The target is a GntR family transcriptional regulator from Sphingobacteriaceae.

Target sequence: MFPYKNVINIDKDSKMAVYIQIANAIVNGIRNGTLKAGTHLPGSRELARILSVHRKTVIAAYDELDAQGWINIFPRRYVAVSERIPSLNPRKWNPQTA

Starting nanobody binder, numbered sequentially along the chain: QVQLQESGGGLVQPGGSLRLSCAASGFTDDITRMRWYRQAPGEEREFVAFITRFSGYTNYADSVKGRFTISRDNGKNTLYLQMNSLKPEDTAVYFCVARDFDGDDSWGQGTQVTVSS

The predicted pose of the binder on its target:
């Protein structure tokens, strides 16, 4: 199991939004192979509890990851790592410029 | 529930421009993503563009890239689609779609865009 609490190191003092920190950590896990294609992620409520963040923060992270093709959200069922992992460089994932 | 009302459709010549608007009301705080879809007579609904609520990440169907621009206002209650260099194949009913926190979609009733040949 991917160790979400130990790998996702949230810095609440950072200028980077927490949902971006969560999304970046998940992308790193996908890119380095510790989160394999098709792996189920915790639901938004469960991950929020694990990370001690608001559910809305996890929802924001998951929506960004889904929008950019890293994960698939299946409503009311589960969330999973996409079977087709983006080949894009992490620098192309840059939500701060919005 | 989120209520969506599209406007800005009409008749335009090839090469012309239109700007569609979609006003969202109700439980708008729960929206994660907003999209435009379109449907021509006798065809399936076709994805046009989306914009994410939090970062403003955008994506477009290949058929509209470079011609259409999706955007939102600062209040994030109004979605826009700027349509330039319009072609007869862009003729369709255009729908605004909002995705909520549970992944459920709410659809507007649509606005007709007609590009005369």
């Amino acid at each position: 199991m991917f160790p979400y609490k130990n790998v996702i190191n949230i810095d609440k003092d950072s200028k980077m939004a927490v949902y971006i920190q969560i999304a970046n950590a998940i992308v790193n896990g996908i890119r380095n192979g510790t989160l394999k294609a098709g792996t189920h992620l915790p639901g938004s409520r469960e991950l929020a509890r694990i990370l001690s963040v608001h559910r809305k923060t996890v929802i924001a992270a998951y929506d960004e990851l889904d929008a950019q093709g890293w994960i698939n959200i299946f409503p009311r069922r589960y969330v999973a790592v996409s079977e087709r992992i983006p080949s894009l460089n992490p620098r192309k994932w840059n939500p701060q410029t919005a | 529930q989120v209520q969506l009302q599209e406007s800005g459709g009409g008749l335009v010549q090839p090469g012309g421009s239109l700007r569609l608007s979609c006003a969202a009301s109700g439980f708008t705080d729960d929206i994660t993503r907003m999209r435009w879809y379109r449907q021509a007579p006798g065809e399936e609904r076709e994805f046009v563009a989306f914009i994410t609520r939090f970062s403003g990440y955008t994506n477009y169907a290949d058929s509209v890239k470079g011609r259409f621009t999706i955007s939102r206002d600062n209040g994030k209650n109004t979605l826009y689609l700027q349509m330039n260099s319009l072609k007869p194949e862009d003729t369709a009913v255009y729908f605004c779609v909002a995705r909520d926190f549970d992944g459920d979609d709410s659809w507007g009733q649509g606005t007709q865009v007609t590009v005369s040949s």

All structures and effects described here come from computation, and none was measured by experiment.

## Variant 1: Phe50Leu

Phe50Leu, in the binder's CDR2 loop, gives a poorer predicted binder. Phe50 rests against Ala67 on a target helix, whereas leucine hardly reaches it. Alanine offers only a methyl group, so the binder probably needs a long side chain to close the gap. The starting sequence remains the working design.

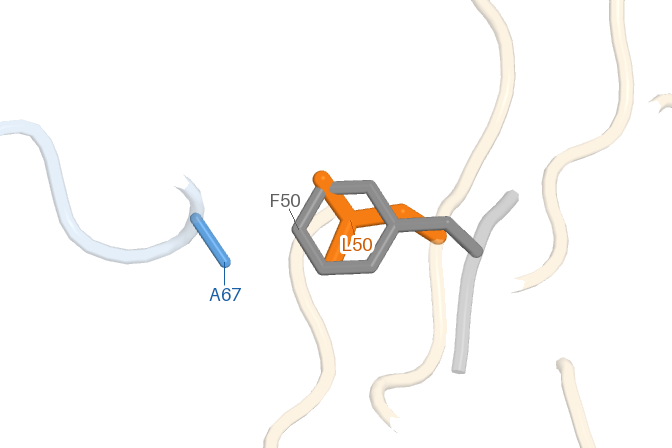
Phe50Leu beside target Ala67, with the old side chain in gray, the new one in orange and the target in blue. Dashes in these pictures mark polar contacts in a single prediction; a bond that most other predictions lack is treated as absent in the text.

## Variant 2: Arg33His + Tyr57Arg

Arg33His + Tyr57Arg is computed to be strongly unfavorable. In the working design, CDR1's Arg33 forms salt bridges with target Asp63 and Asp66, hydrogen-bonds to the Asp63 backbone and touches Ala67. CDR2's Tyr57 lies against target Ala67 and Gln68. The variant has no reliable pose. Histidine, shorter and mostly uncharged, is unlikely to bridge two carboxylates, but this pair cannot show which replacement is responsible.

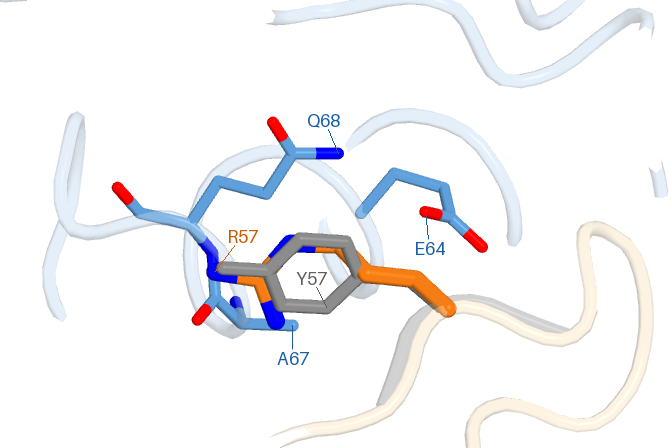
Tyr57Arg near target Glu64, Ala67 and Gln68, with the variant laid onto the earlier design's pose.

## Variant 3: Phe50Ile

With Phe50Ile, the modelled interaction gets much weaker. Like leucine, isoleucine only grazes target Ala67, and this time the binder also shifts position. Both replacements are hydrophobic, which suggests that the reach or flat shape of the phenyl ring is what matters. Phe50 stays.

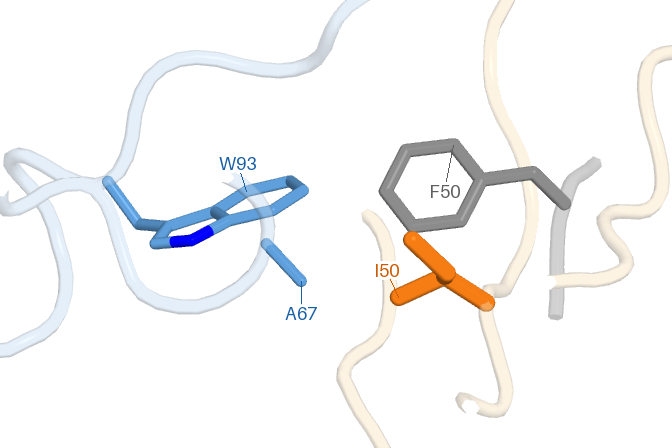
Phe50Ile with target Ala67 and Trp93.

## Variant 4: Asp104Trp

Asp104Trp, in CDR3, is predicted to bind more tightly. Asp104 makes a salt bridge with Arg76 in a target loop, and tryptophan packs against that arginine instead. Its neighbors in the binder gain contacts too: Asp102 adds a salt bridge to target Arg45, and the Gly103 backbone hydrogen-bonds to Arg76.

An arginine does not always call for an acidic partner, since its hydrocarbon stem and flat guanidinium group both suit an aromatic ring. That packing and the neighboring gains plausibly outweigh the lost charge pair. This becomes the working design.

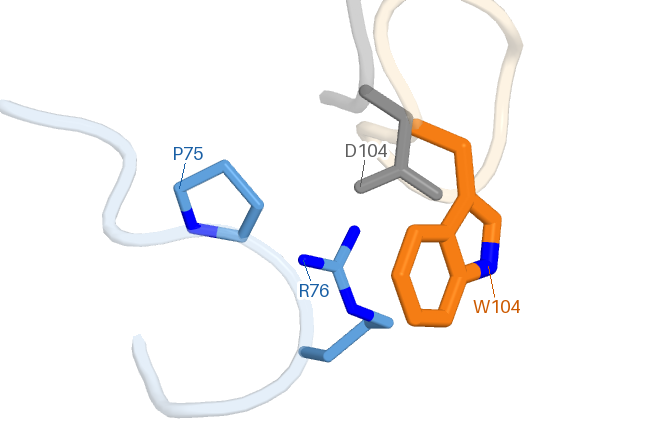
Asp104Trp beside target Pro75 and Arg76.

## Variant 5: Ser55Leu + Asp102Ile

Ser55Leu + Asp102Ile is far less likely to bind, by the model. Ser55 in CDR2 holds target Glu64 through side-chain and backbone hydrogen bonds. Asp102 pairs with target Arg45 and Arg55 and makes a backbone hydrogen bond to Arg76. Both replacements offer hydrocarbon to charged partners, and either could explain why no dependable pose emerges. The pair is dropped.

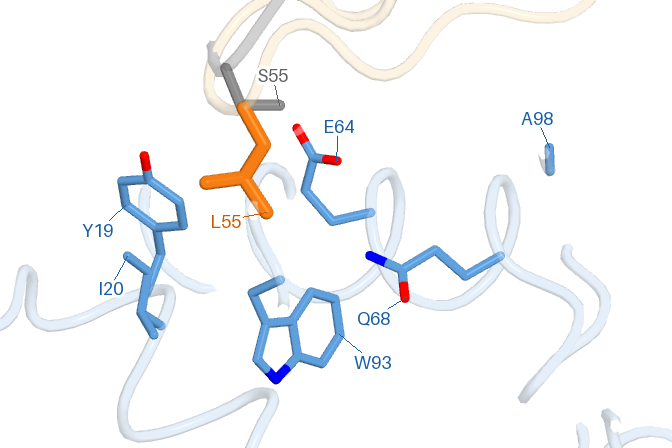
Ser55Leu among target residues including Tyr19, Glu64 and Gln68.

## Variant 6: Phe101Met + Asp102Gln

The CDR3 pair Phe101Met + Asp102Gln is predicted to bind more weakly. Methionine keeps the packing that Phe101 makes with Lys56 and Ile59 on the target helix. Glutamine keeps the backbone hydrogen bond to target Arg76 but, being neutral, loses the salt bridges to Arg45 and Arg55. The pose moves, and binder Asp30 picks up a salt bridge with Lys56. The missing charge is a plausible cause, although methionine may contribute. Neither replacement is kept.

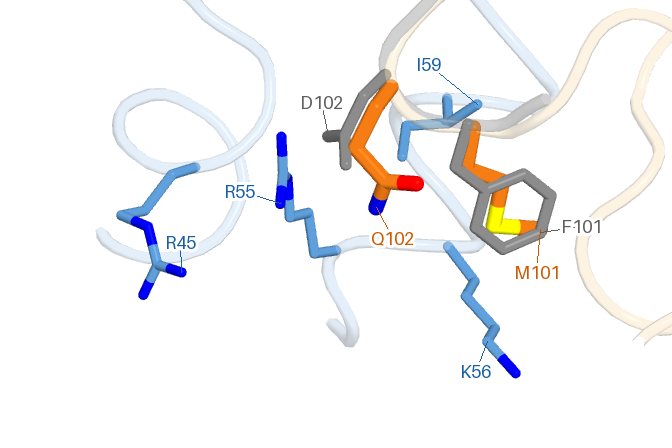
Phe101Met + Asp102Gln with target Arg45, Arg55, Lys56 and Ile59.

## Variant 7: Trp104Asn

Trp104Asn is computed to be unfavorable. Asparagine hydrogen-bonds to target Arg76 where tryptophan packs against it, and two neighboring contacts disappear: binder Asp102 to Arg45, and the binder's Gly103 backbone to Arg76. These are the contacts that arrived with tryptophan, so the large ring seems to help seat the surrounding loop in a way that small polar residues do not. Trp104 stays.

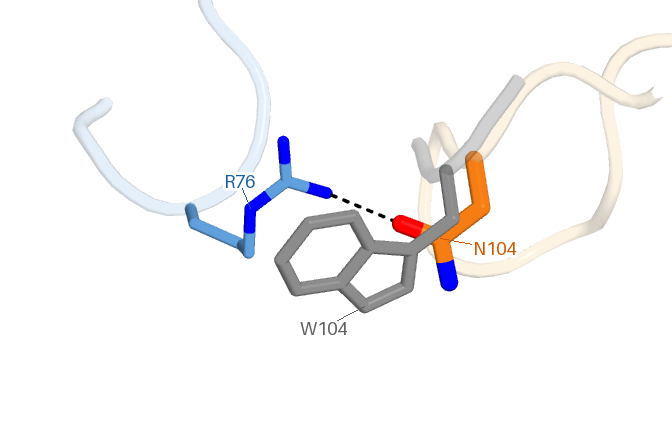
Trp104Asn beside target Arg76.

## Variant 8: Tyr57His

Tyr57His makes the modelled interaction weaker. Tyrosine covers both Ala67 and Gln68 of the target. Histidine still touches Ala67 and adds a hydrogen bond to its backbone, but loses Gln68. The new bond apparently does not repay the surface given up by the shorter side chain, and the working design keeps Tyr57.

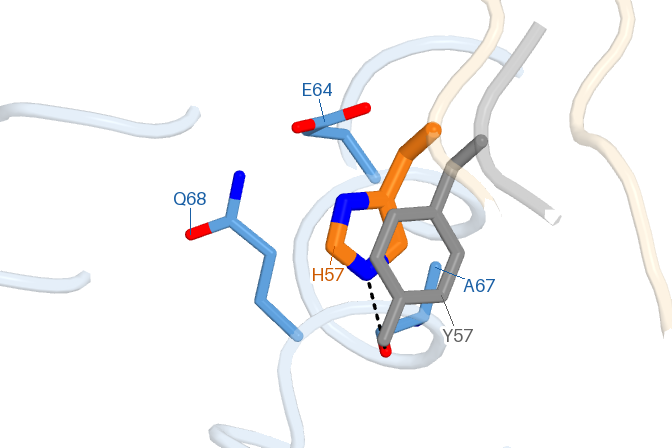
Tyr57His with target Glu64, Ala67 and Gln68.

## Variant 9: Phe50Leu + Asp102Ser

Phe50Leu + Asp102Ser is a much poorer predicted binder. Leucine again falls short of target Ala67. Serine makes no lasting target contact, giving up Asp102's links to Arg45, Arg55 and Arg76, and the binder's Gly103 also lets go of Arg76. New contacts from binder Asp30 to target Lys56 and binder Arg33 to target Asp63 do not compensate. Phe50Leu alone carries a smaller penalty on the starting design, suggesting that serine adds to the cost. Both are discarded.

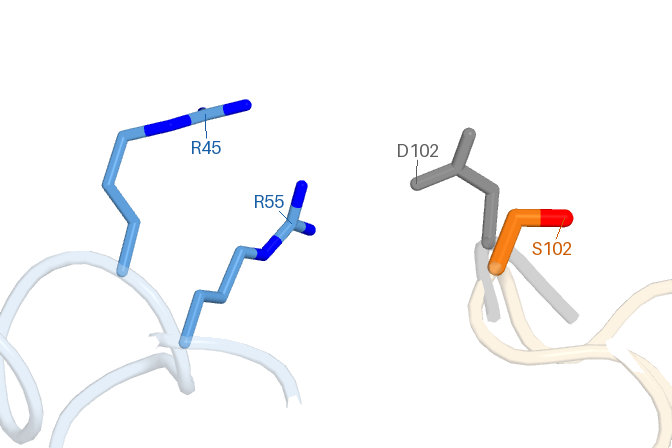
Asp102Ser near target Arg45 and Arg55.

## Variant 10: Thr52Gln + Gly103Lys

Thr52Gln + Gly103Lys is predicted to bind much more weakly. Before the change, CDR2's Thr52 hydrogen-bonds to target Glu64, and the Gly103 backbone to target Arg76. Afterwards the model cannot place the binder with confidence. Glutamine may be too long for threonine's spot, or lysine may be repelled by the nearby arginine; the two effects cannot be separated. The working design is unchanged.

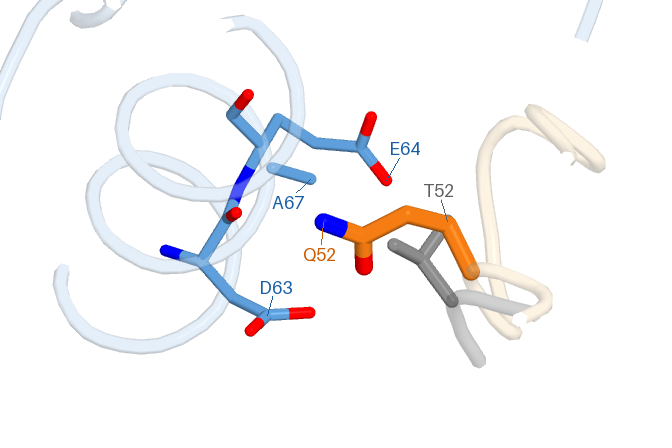
Thr52Gln near target Asp63, Glu64 and Ala67, with the variant laid onto the earlier design's pose.

## Variant 11: Gly103Leu

With Gly103Leu, the modelled interaction gets stronger. Leucine preserves glycine's backbone hydrogen bond to target Arg76 and adds packing against Pro75 in the same loop. Proline's nonpolar ring is a natural partner for an aliphatic side chain, so the gain likely comes from covering surface that glycine leaves unused.

Elsewhere, binder Asp30 gains a salt bridge with target Lys56 and binder Arg33 packs against Asp63, while binder Asp102 loses Arg45. That last bridge is evidently dispensable here. Leu103 joins Trp104 in the working design.

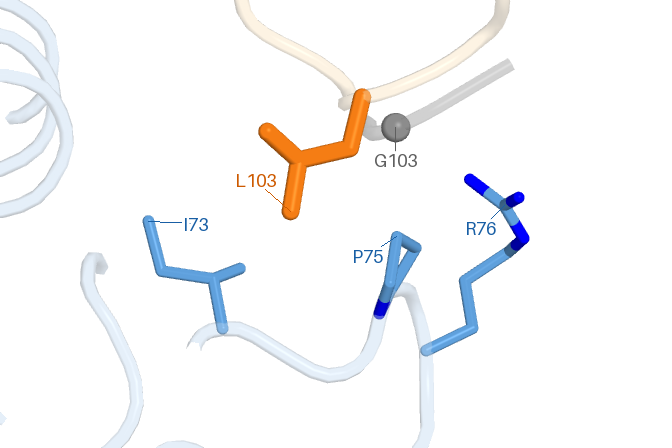
Gly103Leu with target Ile73, Pro75 and Arg76.

## Variant 12: Arg33Ile + Phe101Tyr

By the model, Arg33Ile + Phe101Tyr is much less likely to bind. Isoleucine cannot reproduce Arg33's salt bridges with target Asp63 and Asp66. Tyrosine adds a hydroxyl to a residue that packs against target Lys56 and Ile59 and now also makes a backbone hydrogen bond to Arg55. No credible pose results. Losing arginine is the more drastic chemical change, but the hydroxyl may also fit poorly, and neither is retained.

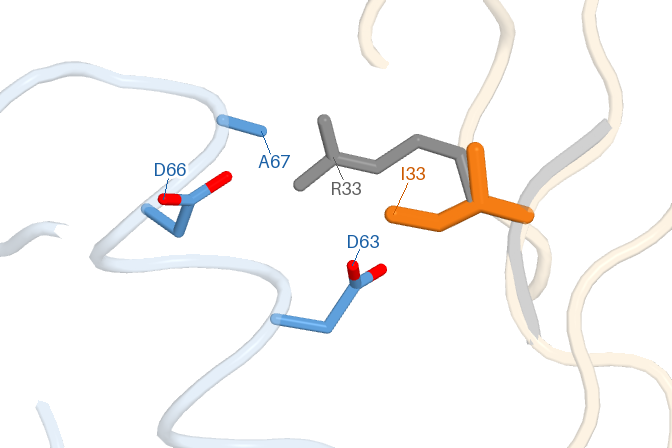
Arg33Ile near target Asp63, Asp66 and Ala67, with the variant laid onto the earlier design's pose.

## Variant 13: Leu103Trp

Leu103Trp gives a poorer predicted binder. Tryptophan extends leucine's packing from target Pro75 to Ile59 and Ile73, but the backbone hydrogen bond to Arg76 is lost, as is binder Asp30's salt bridge with Lys56. Touching more hydrophobic residues is no guarantee of a gain: the bulky ring may pull the backbone out of position. Leu103 stays.

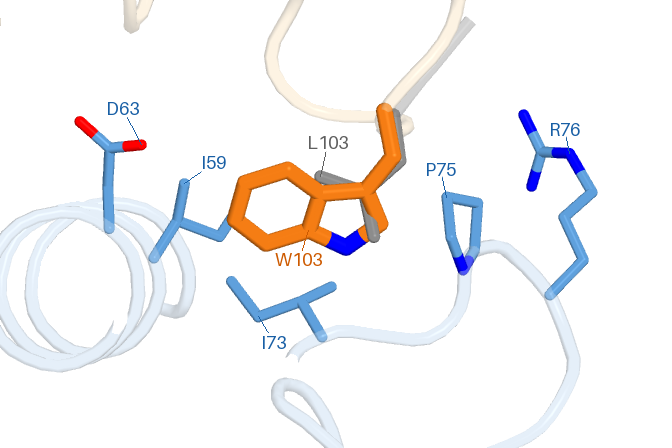
Leu103Trp among target Ile59, Asp63, Ile73, Pro75 and Arg76.

## Variant 14: Leu103Arg

Leu103Arg is computed to be highly unfavorable. Arginine keeps the contact with target Pro75, reaches Ile73 and forms a salt bridge with Asp66. However, the binder loses backbone hydrogen bonds from positions 102 and 103 to target Arg76 and from Phe101 to target Arg55, along with Arg33's packing on Asp63. One new charge pair appears to come at the price of CDR3's backbone anchoring, and the replacement is not kept.

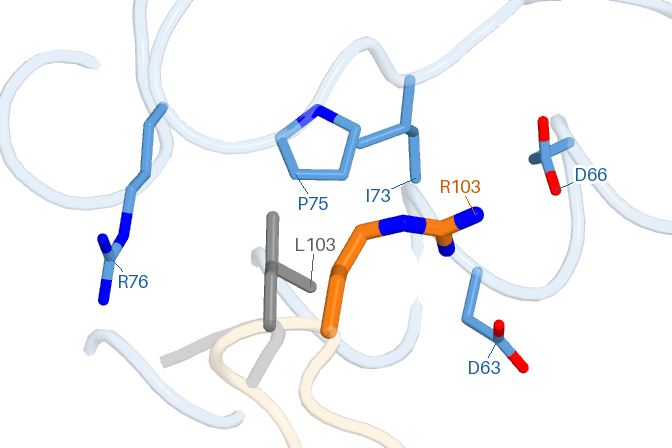
Leu103Arg among target Asp63, Asp66, Ile73, Pro75 and Arg76.

## Variant 15: Phe101Gly

Phe101Gly is predicted to bind far more weakly. Glycine removes the ring that lies against target Ile59 and Lys56, and the model no longer settles on a pose. Because this replacement stands alone, it points directly to Phe101 as an anchor, though glycine's flexibility may also loosen CDR3. The working design retains phenylalanine.

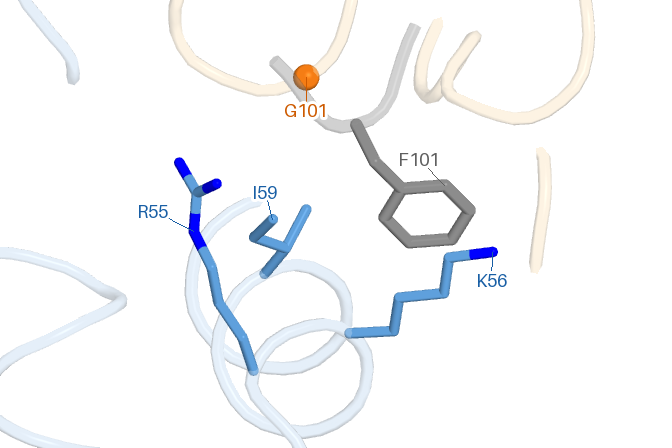
Phe101Gly with target Arg55, Lys56 and Ile59.

## Variant 16: Thr32Ile + Tyr57Arg

Thr32Ile + Tyr57Arg is a better predicted binder. In CDR1, Thr32 by now only brushes target Ile59 and Asp63, whereas the larger isoleucine packs against Asp63. Arg57 is long enough to keep tyrosine's contacts with target Ala67 and Gln68, and it adds a salt bridge with Glu64. Meanwhile, binder Thr52 and the Ser55 backbone lose their hydrogen bonds to Glu64, and binder Arg33 loses its packing on Asp63.

Either replacement, or both, could supply the gain, and both enter the working design. Since Arg57 is accommodated here, Arg33His looks the likelier problem in variant 2, although the backgrounds differ.

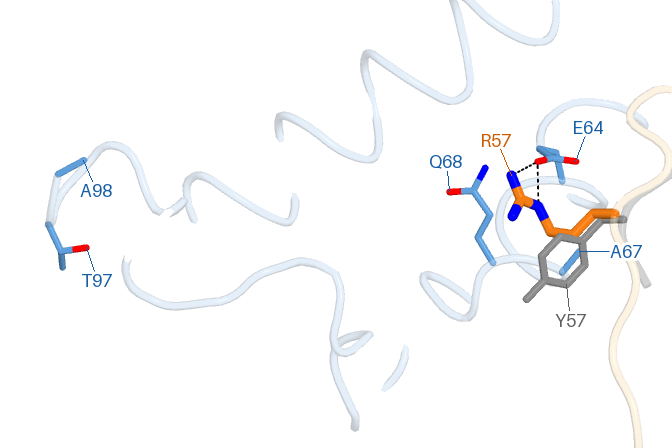
Tyr57Arg with target residues including Glu64, Ala67 and Gln68.

## Variant 17: Ile32His + Phe101Trp

The modelled interaction gets far weaker with Ile32His + Phe101Trp. Histidine puts a polar ring where isoleucine meets target Asp63, and tryptophan enlarges the ring that meets target Lys56 and Ile59. Crowding at either site is conceivable, but without a trustworthy pose the contacts cannot settle the cause. The pair is set aside.

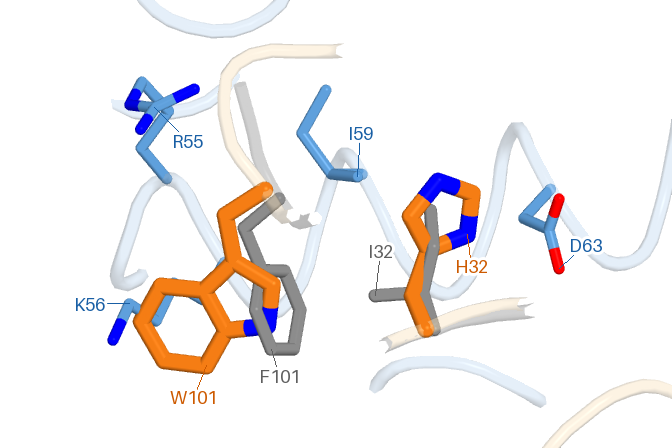
Ile32His + Phe101Trp near target Arg55, Lys56, Ile59 and Asp63, with the variant laid onto the earlier design's pose.

## Variant 18: Arg33Gly + Trp104Asn

Arg33Gly + Trp104Asn is computed to be very unfavorable. It removes the side chain that engages target Asp63, Asp66 and Ala67, together with the ring that covers Arg76, and the binder's placement becomes uncertain. Trp104Asn alone, on an earlier design, costs less and keeps a pose, so losing Arg33 probably deepens the damage. Neither is carried forward.

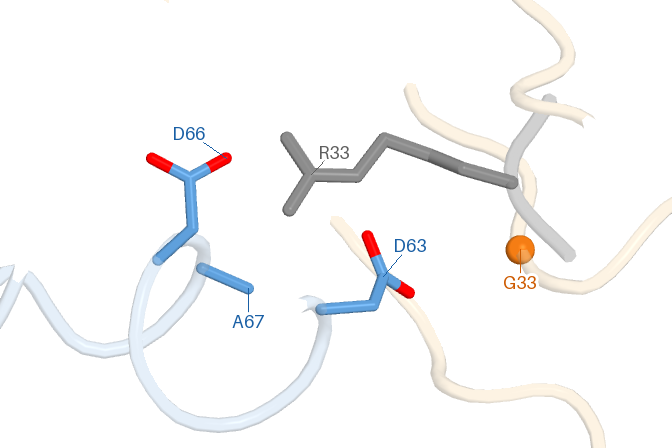
Arg33Gly with target Asp63, Asp66 and Ala67.

## Variant 19: Leu103Asn

Leu103Asn is much less likely to bind, according to the model. Asparagine still touches target Pro75, but binder positions 102 and 103 both lose their backbone hydrogen bonds to Arg76. Although close to leucine in size, its polar amide probably suits the proline poorly. Of the single replacements here, only leucine combines Pro75 packing with its own backbone bond to Arg76, and it stays.

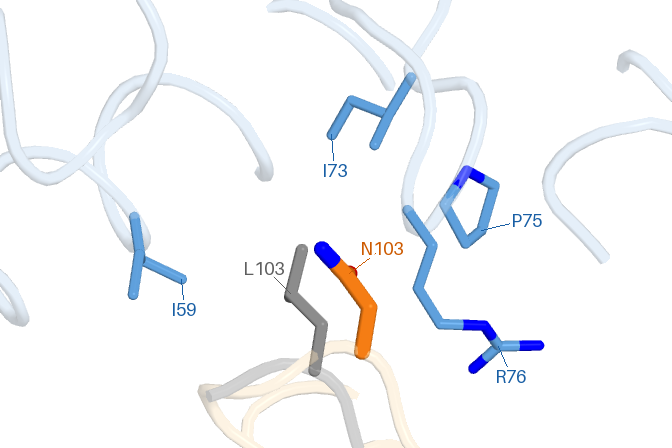
Leu103Asn among target Ile59, Ile73, Pro75 and Arg76.

## The final design

The best design carries Thr32Ile + Tyr57Arg + Gly103Leu + Asp104Trp. It is predicted to bind much more tightly than the starting nanobody, with a confidently modelled interface.

Final sequence: QVQLQESGGGLVQPGGSLRLSCAASGFTDDIIRMRWYRQAPGEEREFVAFITRFSGRTNYADSVKGRFTISRDNGKNTLYLQMNSLKPEDTAVYFCVARDFDLWDSWGQGTQVTVSS

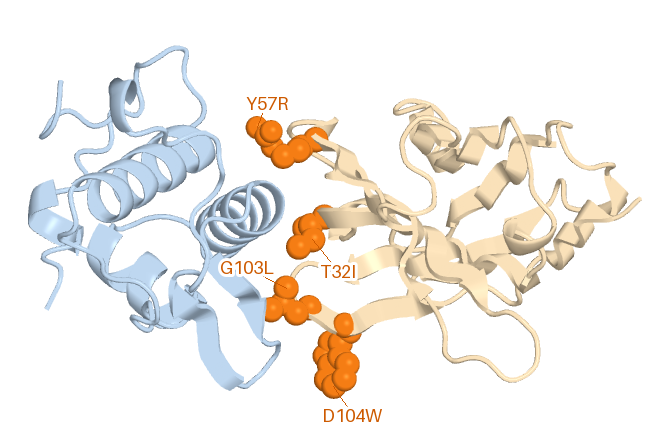
The whole final complex, with the target in pale blue, the binder in pale orange and the side chains that differ from the start as orange spheres.

## What this target wants from a binder

Along the target's acidic helical stretch, the predictions favor long, positive side chains: binder Arg33 for Asp63 and Asp66, and Arg57 for Glu64. Ile32 and Ser55 support them, though none of these four is isolated by a single replacement. Phenylalanine is favored at binder position 50, reaching target Ala67, and at 101, against target Lys56 and Ile59. Binder Phe54 on target Tyr19 and Ala60, and binder Asp30 on Lys56, also contribute contacts but are untested.

Toward the target's basic side, the predictions favor an acid at binder position 102 for Arg55, a medium-sized aliphatic residue at 103 for Pro75, and a large aromatic ring at 104 for Arg76.

They disfavor smaller aliphatic residues at 50, histidine at 57, glycine at 101, small polar residues at 104, and very bulky, charged or polar residues at 103. Every variant that replaces Arg33 or Asp102 also fares worse, always alongside another change. Above all in CDR3, the model favors added packing that leaves the backbone hydrogen bonds to target Arg76 intact.